# Substitutions in a nanobody against an ABM domain protein

The target is an ABM domain-containing protein from Gammaproteobacteria, possibly one domain of a longer chain. The site is a mostly helical surface with adjoining loops, and the binder is a 121-residue nanobody (VHH).

Target sequence: MDFIVVVTFETTPDNHGEARQVLDEYIGSFLSIQPGFIDSRLNEREDRGGYLHFARWRNEADFRAFAEKAKNHPLLPKIRQFDASATFYQAVRHYTGPAVD

Starting nanobody: QVQLVESGGGLVQAGGSLRLSCAASGRIFNILIMGWFRQAPGKEREFVAVVLISLGETDYAHSVKGRFTISRDNAKNTVYLQMNSLKPEDTAVYYCAVHLLNSSGNYKFYWGQGTQVTVSS

The two are predicted to dock like this:
Amino acid sequence: MDFIVVVTFETTPDNHGEARQVLDEYIGSFLSIQPGFIDSRLNEREDRGGYLHFARWRNEADFRAFAEKAKNHPLLPKIRQFDASATFYQAVRHYTGPAVD
Amino acid sequence: QVQLVESGGGLVQAGGSLRLSCAASGRIFNILIMGWFRQAPGKEREFVAVVLISLGETDYAHSVKGRFTISRDNAKNTVYLQMNSLKPEDTAVYYCAVHLLNSSGNYKFYWGQGTQVTVSS
């Protein structure tokens, strides 16, 4: 079953747009090519005060290898300015609706 | 529709060199990265080298850094992979790939057909 990483980000009106651009670059150019990355969704909070990134990894070991590589990534200091907070999960069940099948 | 066409693969002895080309055509705007992945028999596809299109910066897998060089011809929407000091471990099908924003607002990978590189000892 997938290893799930959820990261929340806090933004202000002044930096909300910049945060999206930084996250798109980091996710799309670096995270998405890592061994074991499956896919993710970047979600904008309804009040536009932040983002939620929901990522699926093949396993925890692949994520940990990524995390070691990421320590020196040039965008990481900028990402930290958005109060990034990570929470980790093991996937237990997937549900689909009738319109999919 | 995005189309990617690779060329330049082949058989080469260890220590030799090859140069791969990939030309992109069709709906190729909003590209975030363009580059190369490879897949050896019985293994998963792995990252080799990419160009960050907006900044022109490059990134490499640790296993190829210093031996492989990616470059881009902006006028032709083409990337090249110069592969030097080739090792038998480099034997794989090499795929060109782009990560671009589709009409539904999602970034997706699009892949070429692949070109075989075989490095004999």

Numbering runs sequentially along each chain, with no antibody scheme. Nothing here has been assayed: the structures and all effects on binding are computed.

At the start, the binder's L32 rests on target G28, its I33 and L52 on S29, and its F109 on target S32 and I33. Binder H99 hydrogen-bonds to S32 and the G28 backbone. From the framework, F37 and F47 meet target I33, and E44 forms a salt bridge with target R58. Substitutions are always in the binder, and each design is compared with the best so far, the working design.

## I33L, L52S and F109D

Once I33L, L52S and F109D are in the sequence, predicted affinity is far lower. Binder I33 (CDR1) and L52 (CDR2) originally touch target S29, while F109 (CDR3) covers target S32 and I33. The variant has no reliable pose, so its contacts are unknown, and this design alone cannot apportion the blame.

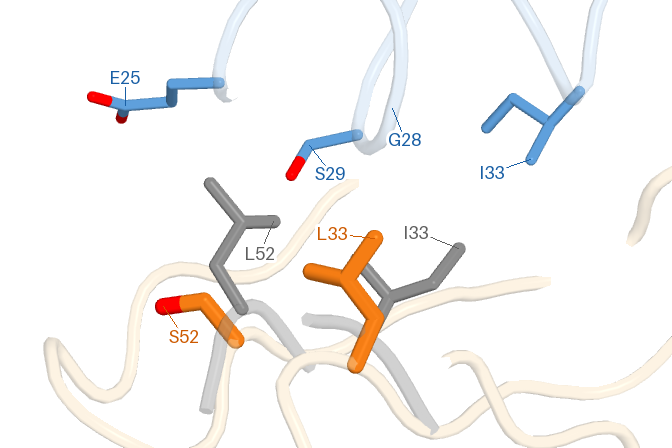
I33L and L52S overlaid on the earlier pose near target E25, G28, S29 and I33, with old side chains gray, new ones orange and target residues blue. In every panel, a dashed line is a polar contact in that particular model; only those that persist from model to model count as bonds in the text.

## F109D

With F109D alone, modelled binding drops far below the working design, and no dependable pose emerges. Aspartate puts a small, charged group where a ring lay against target S32 and I33, probably a poor partner for that isoleucine. This loss could be enough to explain the previous result.

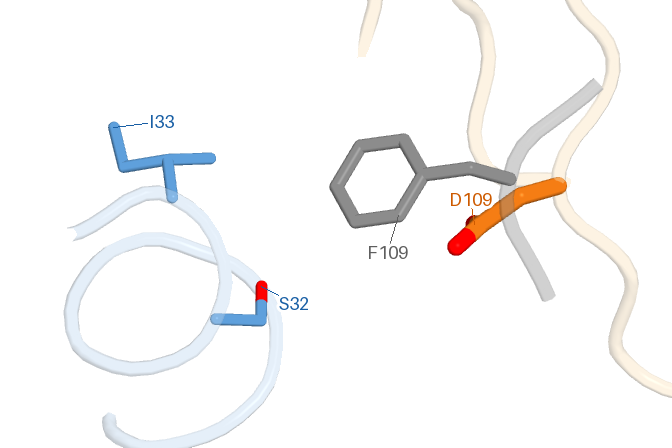
F109D overlaid on the earlier pose beside target S32 and I33.

## I33N, D59G and F109P

The binder is altered by I33N, D59G and F109P, and its predicted grip loosens greatly. Binder I33 had rested on target S29, D59 (CDR2) had grazed target F30 and I33, and F109 had covered target S32 and I33. The model cannot place the variant with confidence. Losing the ring may matter again, but the effects are not separable.

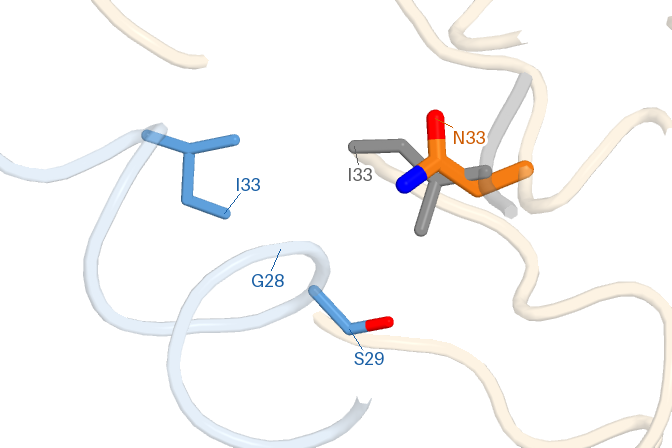
I33N overlaid on the earlier pose near target G28, S29 and I33.

## Y107N

Computed binding strength for Y107N is far lower than for the working design. This CDR3 tyrosine only brushes target D24, yet the asparagine variant has no settled pose. So light a contact does not explain the loss; perhaps the ring supports the loop's shape.

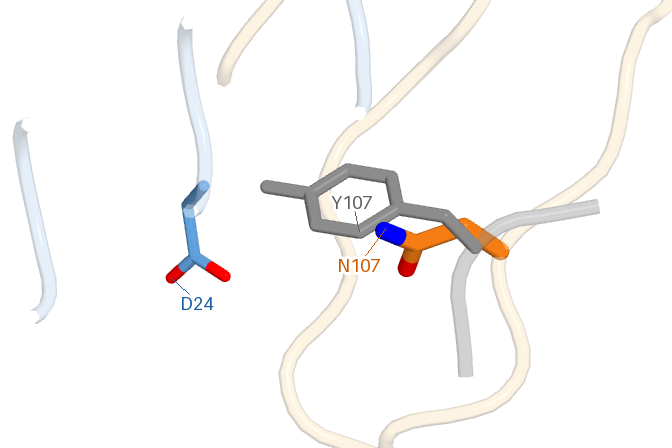
Y107N beside target D24.

## S54N

The S54N variant is predicted to bind better. In CDR2, serine makes no lasting target contact, whereas asparagine hydrogen-bonds to target E25. The longer side chain plausibly brings a donor within reach of the glutamate. S54N enters the working design.

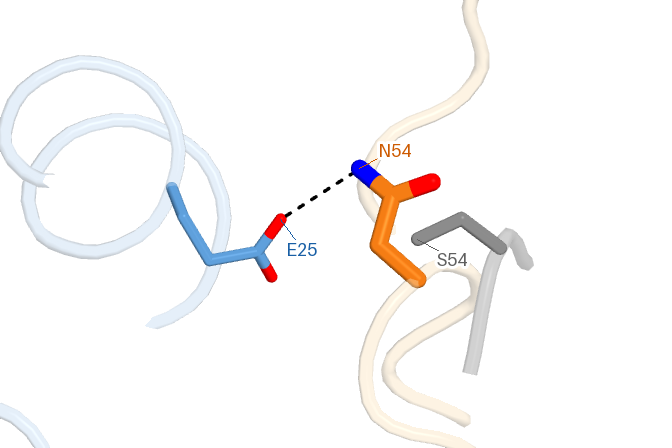
S54N beside target E25.

## G56K, E57M and L100R

Once G56K, E57M and L100R are added, expected affinity rises. Positions 56 (CDR2) and 100 (CDR3) have no consistent target contact before or after. At 57, also in CDR2, an unengaged glutamate becomes a methionine lying against target P74, and binder N54 now packs against E25 too.

Methionine suits proline's nonpolar ring, and the added positive charge might suit the site's acidic residues, but no substitution can be credited alone. All three carry forward.

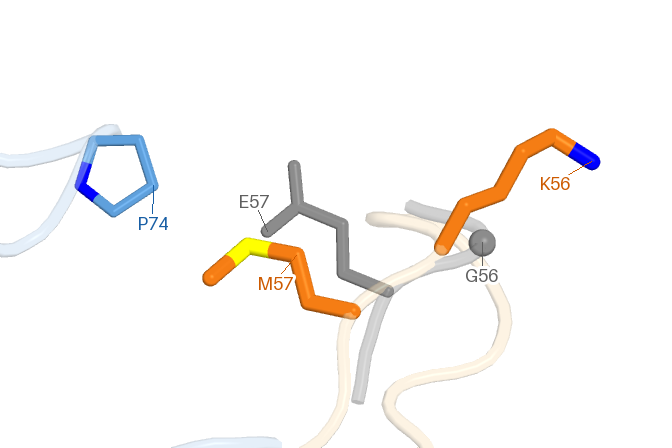
E57M and G56K with target P74.

## L32A

L32A on the binder takes predicted binding down. Alanine still touches target G28 and S29, as leucine does in the working design, but binder Y107 loses its packing against D24. A methyl group probably fills the space over glycine less well. Leucine stays.

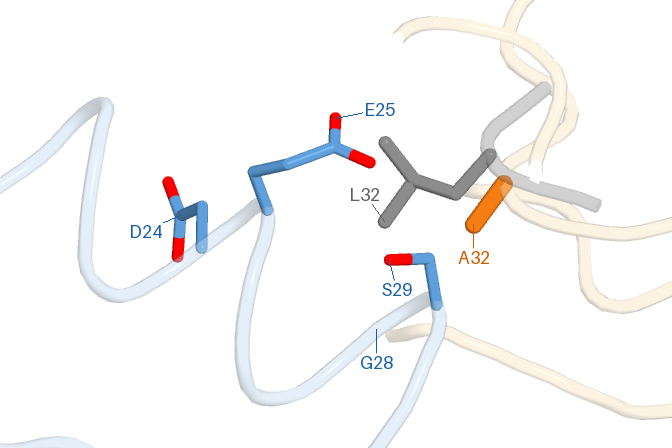
L32A near target D24, E25, G28 and S29.

## L32T

The binder takes L32T, and its modelled hold weakens sharply. Leucine's contacts with target G28 and S29 give way to an uncertain pose. Threonine is shorter, polar and branched near the backbone, any of which could spoil the fit.

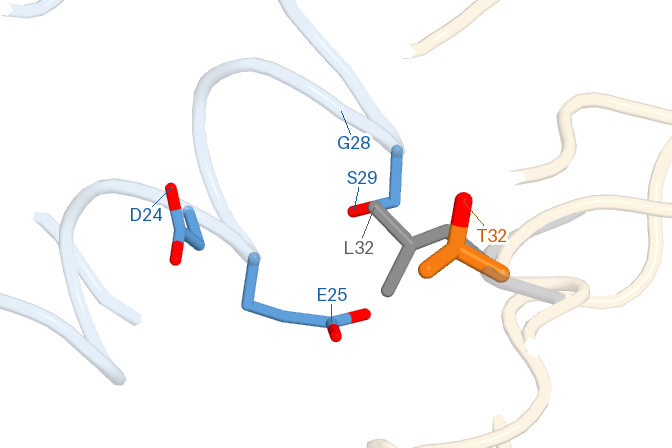
L32T near target D24, E25, G28 and S29.

## L52V

Predicted binding strength for L52V is higher than for the working design. Both side chains sit against target S29, so the contacts do not explain the gain. The smaller valine may let CDR2 settle more comfortably against the helix. L52V is kept.

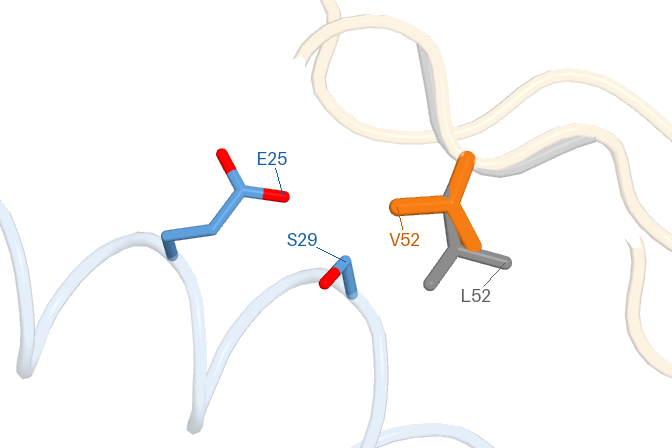
L52V near target E25 and S29.

## L55Y

The L55Y variant is expected to bind worse. Leucine and tyrosine at this CDR2 position both lie against target E25 and L75. With the partners unchanged, the cause is unclear, though a rigid ring may fit less neatly. L55 remains.

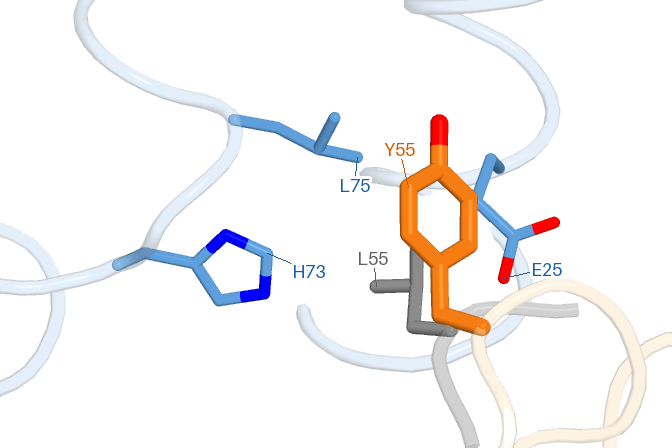
L55Y near target E25, H73 and L75.

## V52H, H99L and Y107N

Once V52H, H99L and Y107N are in place, computed affinity is much lower. H52 keeps valine's contact with target S29, hydrogen-bonds to its backbone and reaches F30. N107 trades a faint touch on D24 for a hydrogen bond to S32, and binder L32 picks up S29.

Meanwhile, L99 in CDR3 only skims G28, S29 and S32, losing histidine's hydrogen bonds, and binder F109 comes off S32. Those losses look costly, but Y107N already fared badly alone, so H99L cannot be singled out.

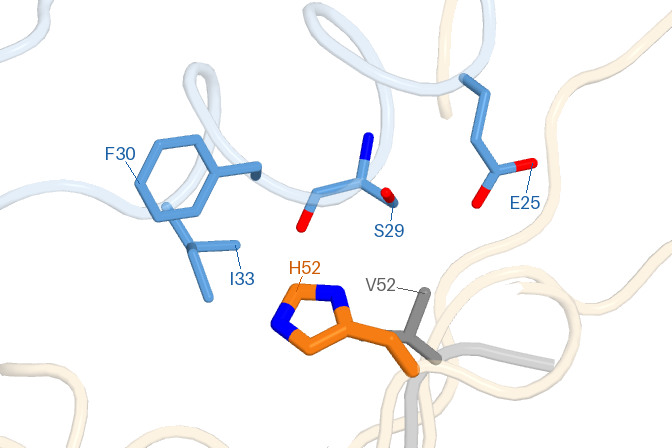
V52H near target E25, S29, F30 and I33.

## L32Y

With L32Y on the binder, predicted binding falls steeply. Leucine here contacts target G28, while tyrosine spreads across D24, E25, G28 and S29. Touching more residues need not mean fitting better, and the ring may crowd the helix. Together with alanine and threonine, this suggests a need for leucine's size and shape.

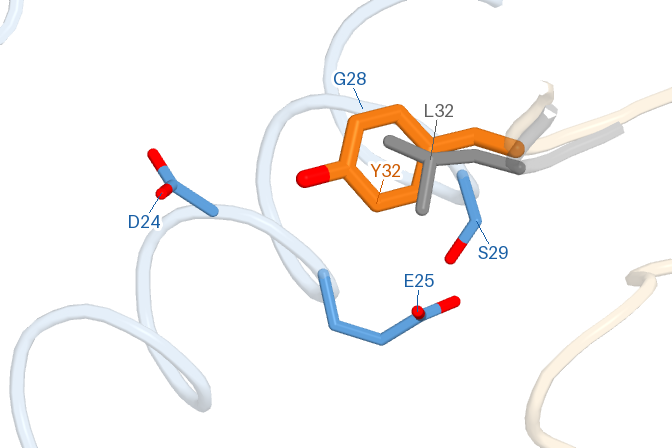
L32Y near target D24, E25, G28 and S29.

## I33R, N54F and L55I

The binder is changed by I33R, N54F and L55I, and its expected grip slackens greatly. Beforehand, binder I33 meets target S29, N54 hydrogen-bonds to E25, and L55 touches E25 and L75. Afterward there is no trustworthy pose. Phenylalanine cannot supply that side-chain hydrogen bond and arginine adds bulk and charge, but their individual costs are unknown.

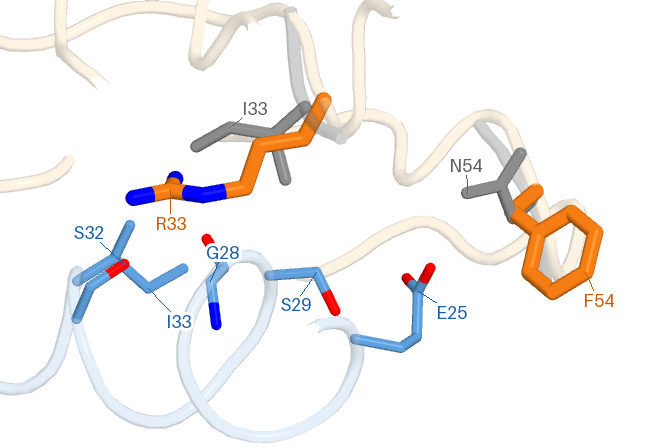
I33R and N54F overlaid on the earlier pose near target E25, G28, S29, S32 and I33.

## V52N

Modelled binding strength for V52N is lower than for the working design. Asparagine replaces valine's packing on target S29 with hydrogen bonds to E25 and S29. These may not repay the cost of taking an amide out of water. Valine stays.

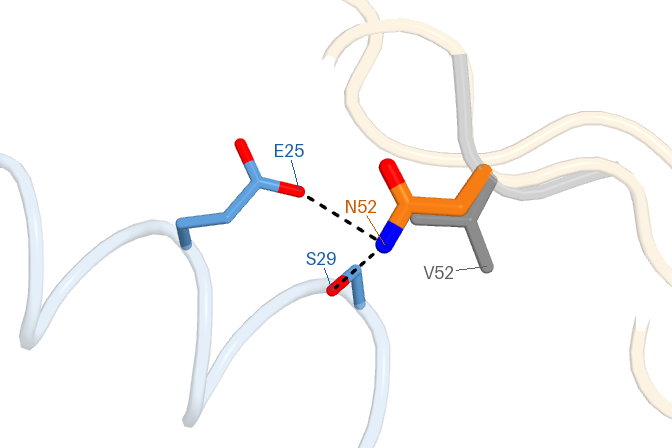
V52N near target E25 and S29.

## I33L

The I33L variant is predicted to bind about as well. Leucine rests on target S29 just as isoleucine does, suggesting that either branching pattern fits. It is therefore an unlikely cause of the first design's loss. The working design keeps isoleucine.

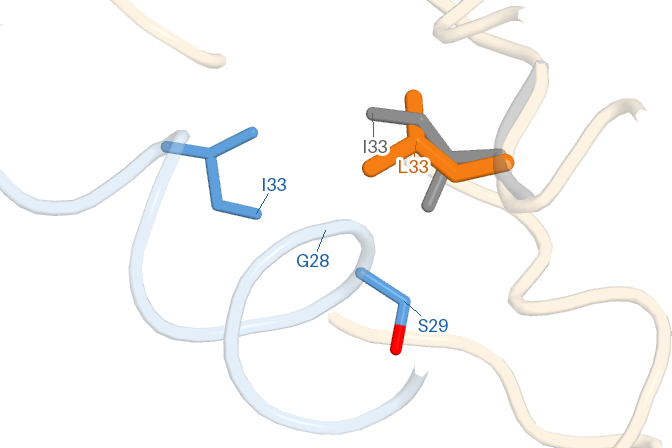
Binder I33L near target G28, S29 and I33.

## F109Y

Once F109Y is introduced, predicted affinity is essentially unchanged. Tyrosine keeps the packing on target S32 and adds a hydrogen bond to it, while binder L32 gains E25. However, both position 109 and binder F37 lose their packing on target I33. The gains and losses may cancel, and phenylalanine stays.

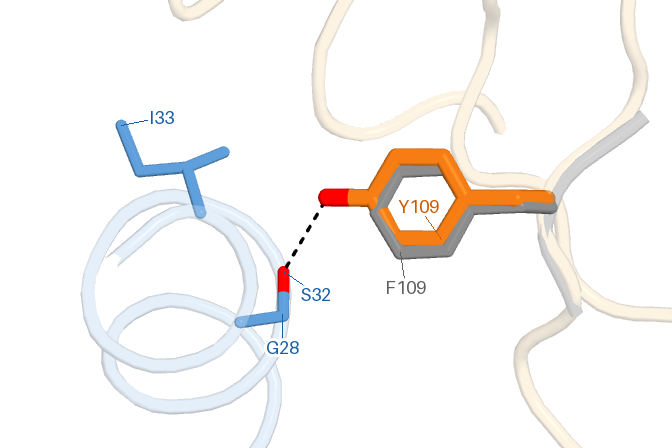
F109Y near target G28, S32 and I33.

## The resulting nanobody

The best design carries L52V, S54N, G56K, E57M and L100R. It is predicted to bind far better than the start, with a confidently modelled interface.

Final sequence: QVQLVESGGGLVQAGGSLRLSCAASGRIFNILIMGWFRQAPGKEREFVAVVVINLKMTDYAHSVKGRFTISRDNAKNTVYLQMNSLKPEDTAVYYCAVHRLNSSGNYKFYWGQGTQVTVSS

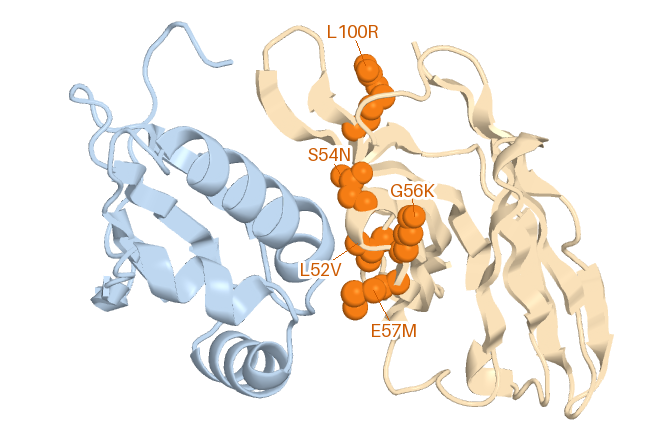
The whole final complex, with the target pale blue, the binder pale orange and side chains that differ from the start as orange spheres.

## What this target wants

The predictions favor close, mostly nonpolar packing along the target helix. On the binder, that means leucine at 32 over G28, valine at 52 and isoleucine or leucine at 33 against S29, and phenylalanine or tyrosine at 109 by S32. They also favor N54 hydrogen-bonding to target E25, L55 beside target L75, and keeping Y107 despite its light contact.

The modelled interface further relies on binder H99 bonding to G28 and S32, M57 against P74, F37 and F47 against target I33, and salt bridges from binder E44 to R58 and binder D59 to K69. None of these is tested alone.

The predictions argue against alanine, threonine or tyrosine at 32, asparagine at 52 or 107, tyrosine at 55 and aspartate at 109. They favor a new hydrogen bond where it adds to the existing packing, as at 54, over one that displaces it, as at 52.